Biochemist: How does a small binder hold a surface that mixes greasy side chains with charges and exposed backbone, all needing partners once water leaves? The target is a DUF6881 domain-containing protein from Streptococcus.

Target sequence: MKYYRTYWLQDKPDFPTWIFSEVGIDRLDTRRLEIFNNGSAKYFDSRTPFEIGVSQYPENLDELNDGGELFIKEITLEEFEEALSHYDLNSILS

Starting minibinder, our first template: RRRGGRIMTREERNEFIRLIIEIARRKFPGNGVKDNAYLAIAILLIAQVDDPEDAREIIEEVFR

Computed backbone of the complex, before any changes:
Amino acid sequence: MKYYRTYWLQDKPDFPTWIFSEVGIDRLDTRRLEIFNNGSAKYFDSRTPFEIGVSQYPENLDELNDGGELFIKEITLEEFEEALSHYDLNSILS
Amino acid sequence: RRRGGRIMTREERNEFIRLIIEIARRKFPGNGVKDNAYLAIAILLIAQVDDPEDAREIIEEVFR
């Protein structure tokens, strides 16, 4: 598994500004936390099968920065779990 | 026209979900971060409506 923190430089209120993701060797996410500009969050895992494991991360992560608005960094499992720990995941499951 | 009598079947909902995924991938080819965020909001919003015309309008708005 690989773990990422992505900052999305945009100000649309319906889209996330921070994304924490767990990504498998097939480059499909298995868990995702989306944090919005107003501080609300949404969580996705195997219980949300239409929204998880759908579109692949690229092999070269620099391809995600398609205009200087996505800033992705690899993080540890511990950093990923720490981010999730701030939320009641069942209450924000999408 | 009253929309309360036009309830999507499960199969129609699945077809809208597949359409959402296809549109997202075309809009941001190779960008799973953007694709997954766009499809997630579109799917959430269409889950709140019963009428296929409302679902189409939501998809158009999300992917403008």

Structural biologist: Every structure and outcome here is computed, not measured. Each step is compared with the template, the best design so far, and only improvements carry forward.

Biochemist: How does I17M+K34A affect the bound state?

Structural biologist: It is predicted to be greatly destabilised, with no reliable pose. In the template, helix 1's Ile17 rests on target Phe50, while helix 2's Lys34 lies against target Trp8 and Leu70 and pairs with target Asp66 and Glu69. Alanine cannot make those salt bridges, though either replacement could be responsible.

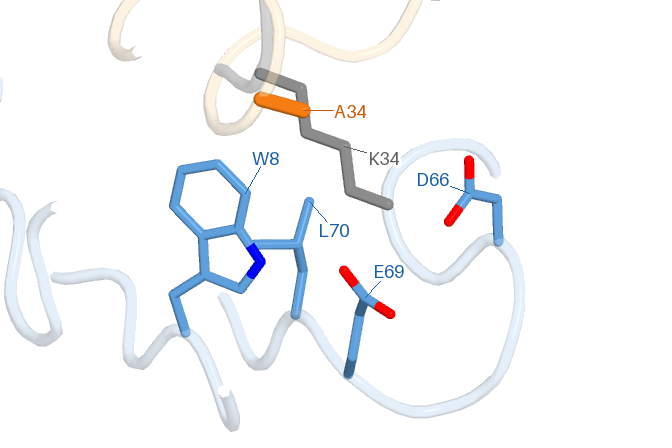
K34A overlaid on the template pose, old side chain gray and new orange, with target Trp8, Asp66, Glu69 and Leu70 blue. Here and below, any dashes link polar atoms that lie close in one sampled model; the discussion ignores those that don't recur across predictions.

Biochemist: How does I21D+N36Q+L39Y alter the interaction?

Structural biologist: The modelled interaction is sharply diminished, its geometry uncertain. Binder Ile21 and Leu39 normally cover target Val54, and binder Asn36 hydrogen-bonds to the target's Ser55 backbone. Added charge and bulk may fit this loop poorly.

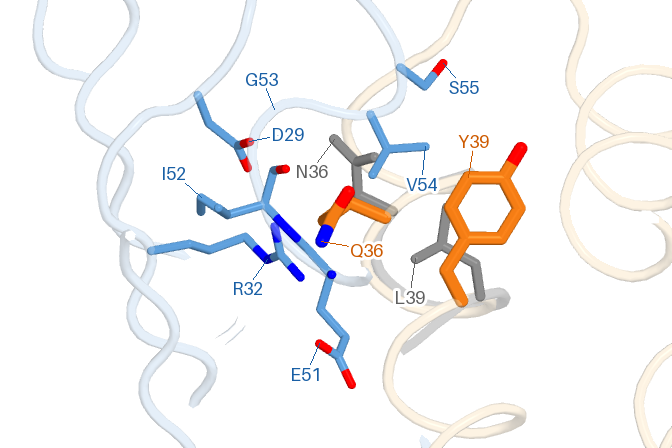
N36Q+L39Y overlaid on the template pose, near target Glu51, Val54 and Ser55.

Biochemist: Would R25H+K34W+A40H lose grip?

Structural biologist: Yes, its predicted grip loosens greatly, leaving no dependable pose. Lys34's salt bridges go, as does the arginine that bonds to the target's Val54 backbone. Histidine may also crowd target Phe44 and Glu51, where the binder's small Ala40 sits.

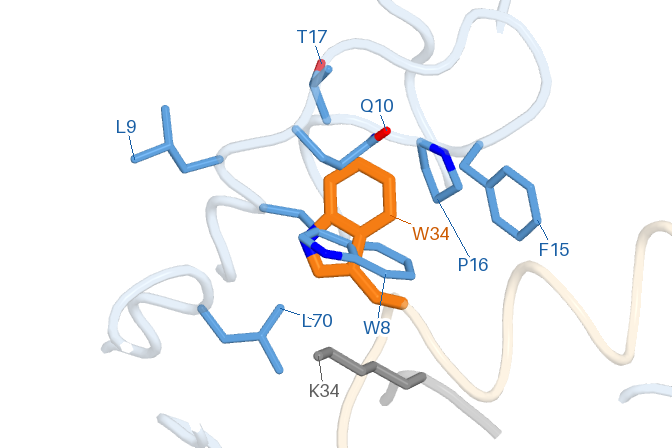
K34W overlaid on the template pose, near target Trp8 and Leu70.

Biochemist: What does N14L+L44D do to affinity?

Structural biologist: It raises predicted affinity, giving a new template. Binder Asn14 only grazes target Phe50, whereas leucine settles against the ring. On helix 2, Asp44 turns leucine's marginal contact with target Lys42 into a salt bridge. Both look chemically better matched, although binder Lys34 loses its bridge to target Asp66.

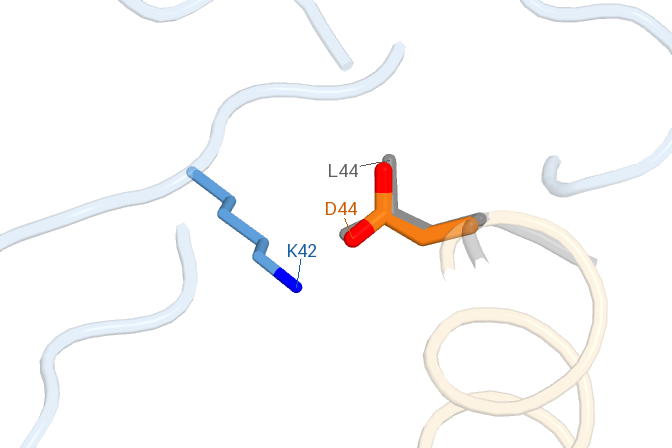
L44D beside target Lys42.

Biochemist: Does N31F+Y38I bind more strongly than this template?

Structural biologist: No, computed binding weakens greatly, and placement is unclear. The binder's loop residue Asn31 originally touches target Leu64, and its Tyr38 meets target Trp8 and Phe15 and hydrogen-bonds to target Lys12. Losing that ring and hydroxyl may hurt, as may a bulkier loop.

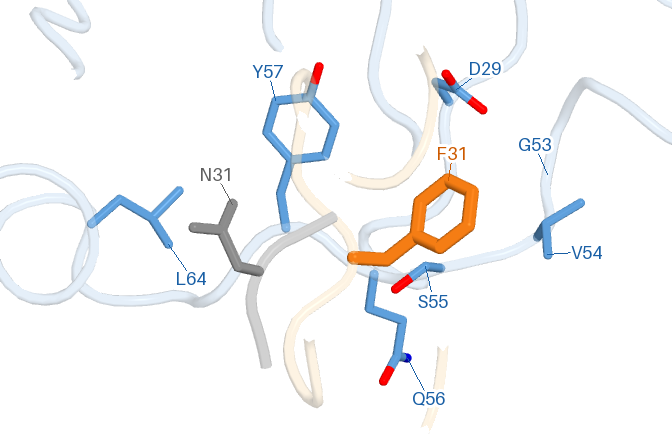
N31F overlaid on the template pose, near target Gln56 and Leu64.

Biochemist: Would I17L+G32D disrupt binding?

Structural biologist: Yes, severely in the prediction, with no trustworthy pose. Gly32, starting helix 2, shares a backbone hydrogen bond with target Gln56. Such a close approach may leave no room for aspartate, but its effect is not separated from Leu17's.

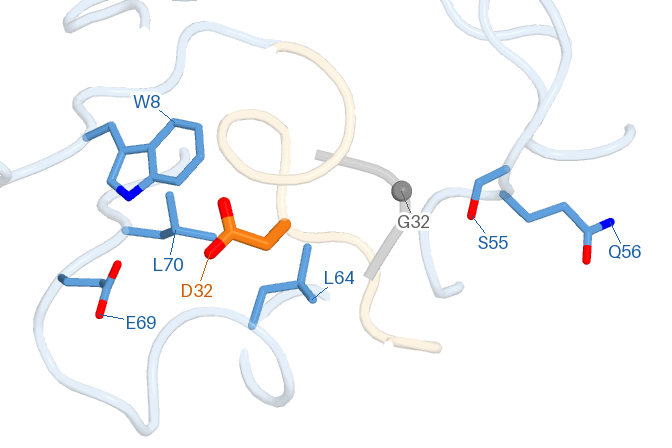
G32D overlaid on the template pose, near target Gln56 and Leu64.

Biochemist: What is the impact of D35A+L39T on the bound state?

Structural biologist: It is stabilised in the model, and this becomes the template. Ala35 gives up a hydrogen bond to target Ser55; Thr39 keeps leucine's contact with target Val54 but not Glu51. Binder Asn36 gains hydrogen bonds to target Asp29 and the Val54 backbone, so smaller neighbours perhaps let it seat better.

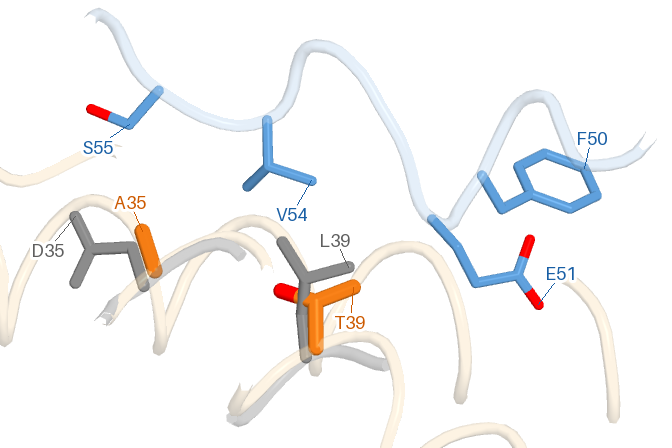
D35A+L39T beside target Glu51, Val54 and Ser55.

Biochemist: How does I17L+T39R change the interaction?

Structural biologist: The predicted interaction is diminished. Leu17 still meets target Phe50. Arg39 adds hydrogen bonds but approaches the like charge of target Arg32, while binder Arg25 and Asn36 lose their bonds to the target's Val54 backbone. Those costs plausibly outweigh the gains.

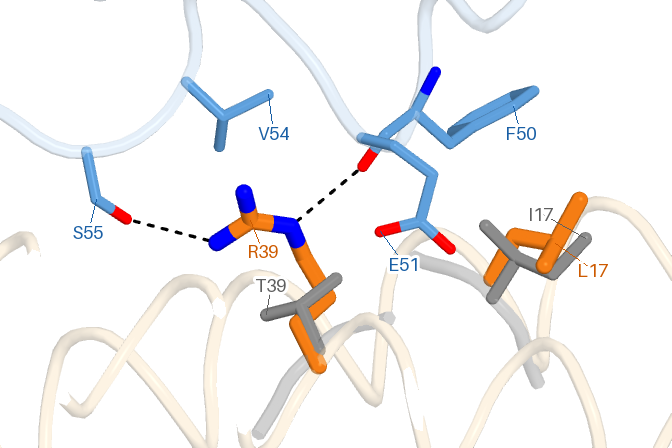
I17L+T39R beside target Phe50, Val54 and Ser55.

Biochemist: Would R25H+I41W lose grip?

Structural biologist: Yes, its modelled grip loosens. His25 preserves the bond to the target's Val54 backbone, and Trp41, like isoleucine, touches target Asp14 and Phe15. The cost may be indirect: binder Asn36 loses a hydrogen bond, and Thr39 its packing, with target Val54.

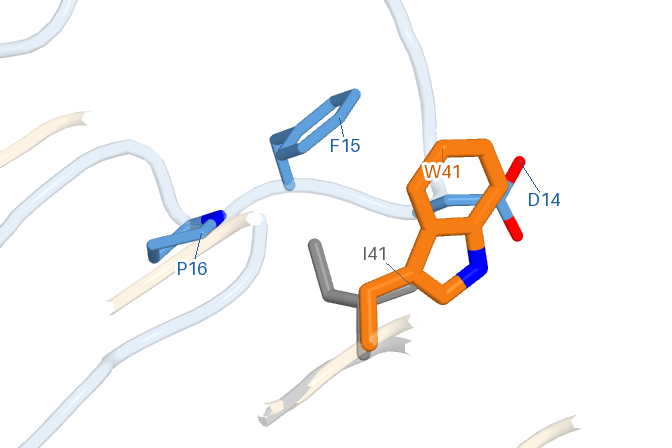
I41W beside target Asp14, Phe15 and Pro16.

Biochemist: Tell me what N36D+I41L does to affinity.

Structural biologist: Predicted affinity is about unchanged, so the template stays. Asp36 still bonds to the target loop's backbone and pairs with target Arg32, but repulsion from target Asp29 may cancel that gain. Leu41 keeps isoleucine's contacts.

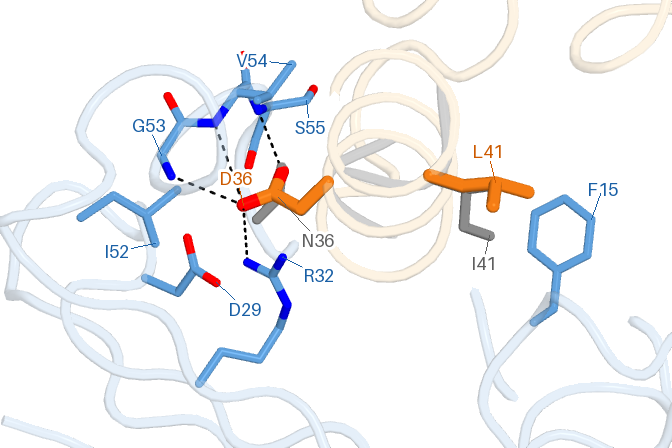
N36D+I41L beside target Phe15, Asp29 and Arg32.

Biochemist: Does N31D+V33P bring stronger binding?

Structural biologist: No, expected binding is far weaker, with no settled pose. Binder Val33 normally nestles against target Tyr57 and Leu70. Proline may distort this first turn of helix 2, while Asp31 would put charge beside target Leu64.

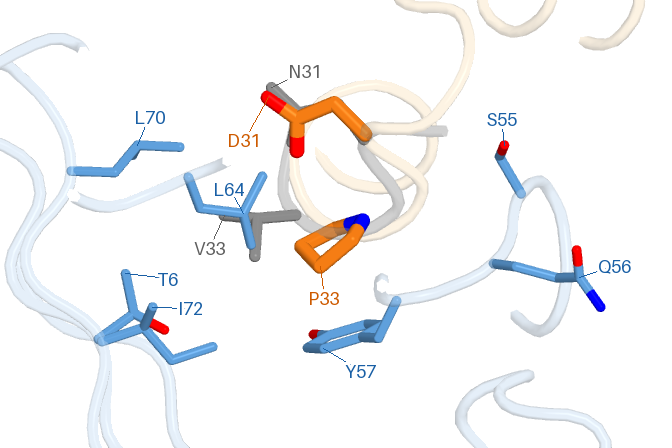
N31D+V33P overlaid on the template pose, near target Tyr57, Leu64 and Leu70.

Biochemist: Would I21R+A24M+D44A disrupt binding?

Structural biologist: No, predicted binding looks about the same, and the template stands. Arg21 keeps isoleucine's contact with target Phe50 and adds hydrogen bonds to the target backbone at Phe50, Ile52 and Gly53. Met24 hardly reaches the target. Ala44 forfeits the bridge to target Lys42, possibly offsetting arginine's gains.

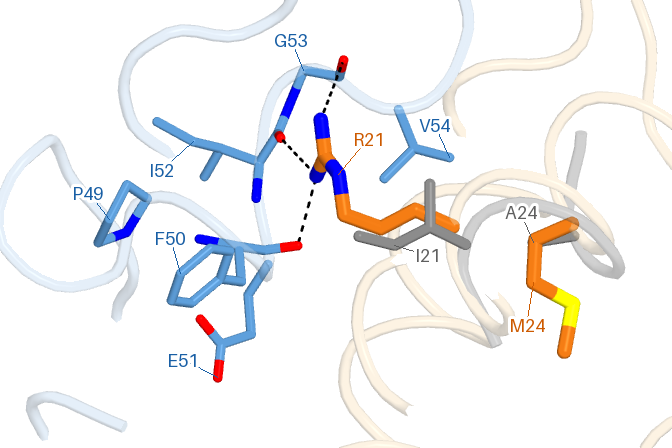
I21R+A24M beside target Phe50, Ile52, Gly53 and Val54.

Biochemist: How would you characterise the bound state with G30D+N36Y?

Structural biologist: Strongly destabilised in the prediction, without a clear pose. Tyrosine probably cannot reproduce binder Asn36's hydrogen bonds to target Asp29, Arg32, Val54 and Ser55. The binder's Gly30 only brushes the target, but its flexibility could matter to the loop.

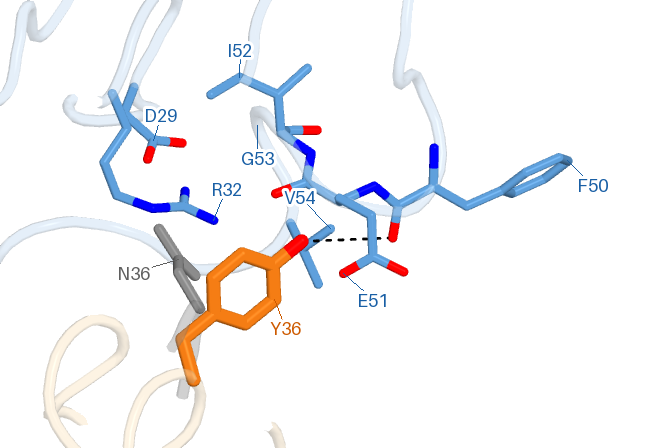
N36Y beside target Asp29, Arg32 and Val54.

Biochemist: How does N31L+V33Y+N36Y alter the interaction?

Structural biologist: The computed interaction is greatly diminished, and the pose is unreliable. Binder Asn36 again becomes tyrosine, while another ring must fit where valine meets target Tyr57 and Leu70. Crowding is plausible, but no single replacement can be blamed.

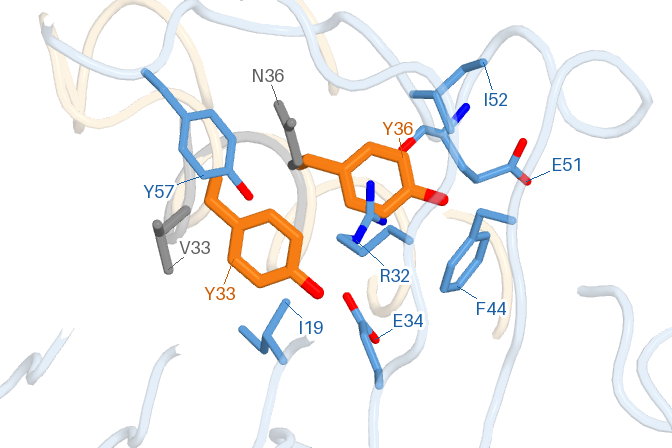
V33Y+N36Y overlaid on the template pose, near target Arg32, Phe44 and Tyr57.

Biochemist: Would R2K+I21R+I41A lose grip?

Structural biologist: No, its predicted grip tightens, making it the template. Arg21 lies along target Phe50 and Val54 and bonds to the target's Phe50 and Ile52 backbone, as isoleucine's side chain cannot; this time binder Asp44 is retained. Ala41 keeps target Phe15, while binder Leu45 takes over target Asp14. Binder Arg25 loses its hydrogen bond, and position 2 makes no lasting contact either way. Arg21 plausibly helps, but is never tested alone.

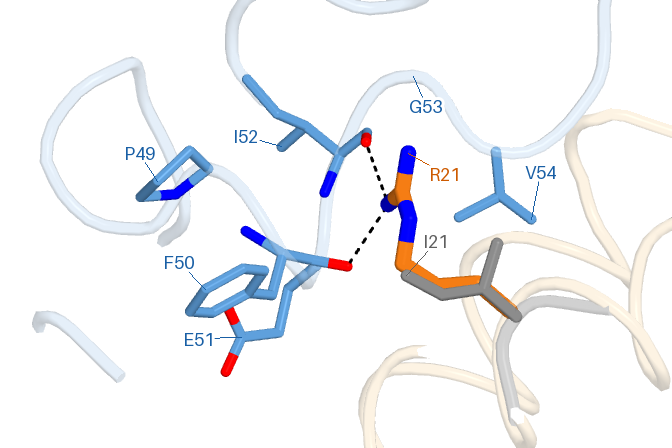
I21R beside target Phe50, Ile52 and Val54.

Biochemist: What does R21T+A24F+L45E do to affinity?

Structural biologist: It lowers predicted affinity greatly. Thr21 touches target Val54 but lacks arginine's hydrogen bonds, and Phe24 finds no steady partner. Glu45 loses leucine's contact with target Asp14, perhaps through charge repulsion.

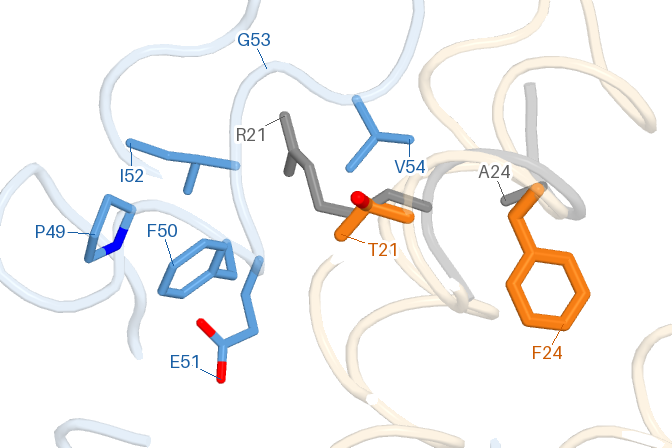
R21T+A24F with target Phe50, Ile52 and Val54.

Biochemist: Which design ranks highest overall?

Structural biologist: The one carrying R2K+N14L+I21R+D35A+L39T+I41A+L44D, with a confidently modelled interface and predicted binding far better than the start: RKRGGRIMTREERLEFIRLIREIARRKFPGNGVKANAYTAAAIDLIAQVDDPEDAREIIEEVFR

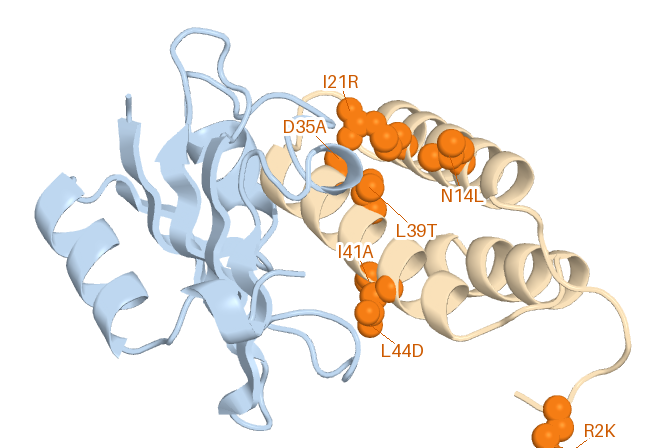
The final complex, target pale blue and binder pale orange, with side chains that differ from the start as orange spheres.

Biochemist: So what does this target want from a binder?

Structural biologist: The predictions favor aliphatic residues at binder positions 14 and 17 against target Phe50, arginine at 21 reaching the target loop's backbone, and a compact hydrogen-bonding residue, asparagine or aspartate, at 36. They favor small side chains at 35, 39, 40 and 41, and complementary charges: binder Lys34 with target Glu69, binder Asp44 with target Lys42. The binder's Asn31, Gly32, Val33 and Tyr38 seem best retained.

They disfavor bulky rings at 31, 33 and 36, positive charge at 39 near target Arg32, and negative charge at 45 near target Asp14. Since every step combines replacements, each preference remains an inference.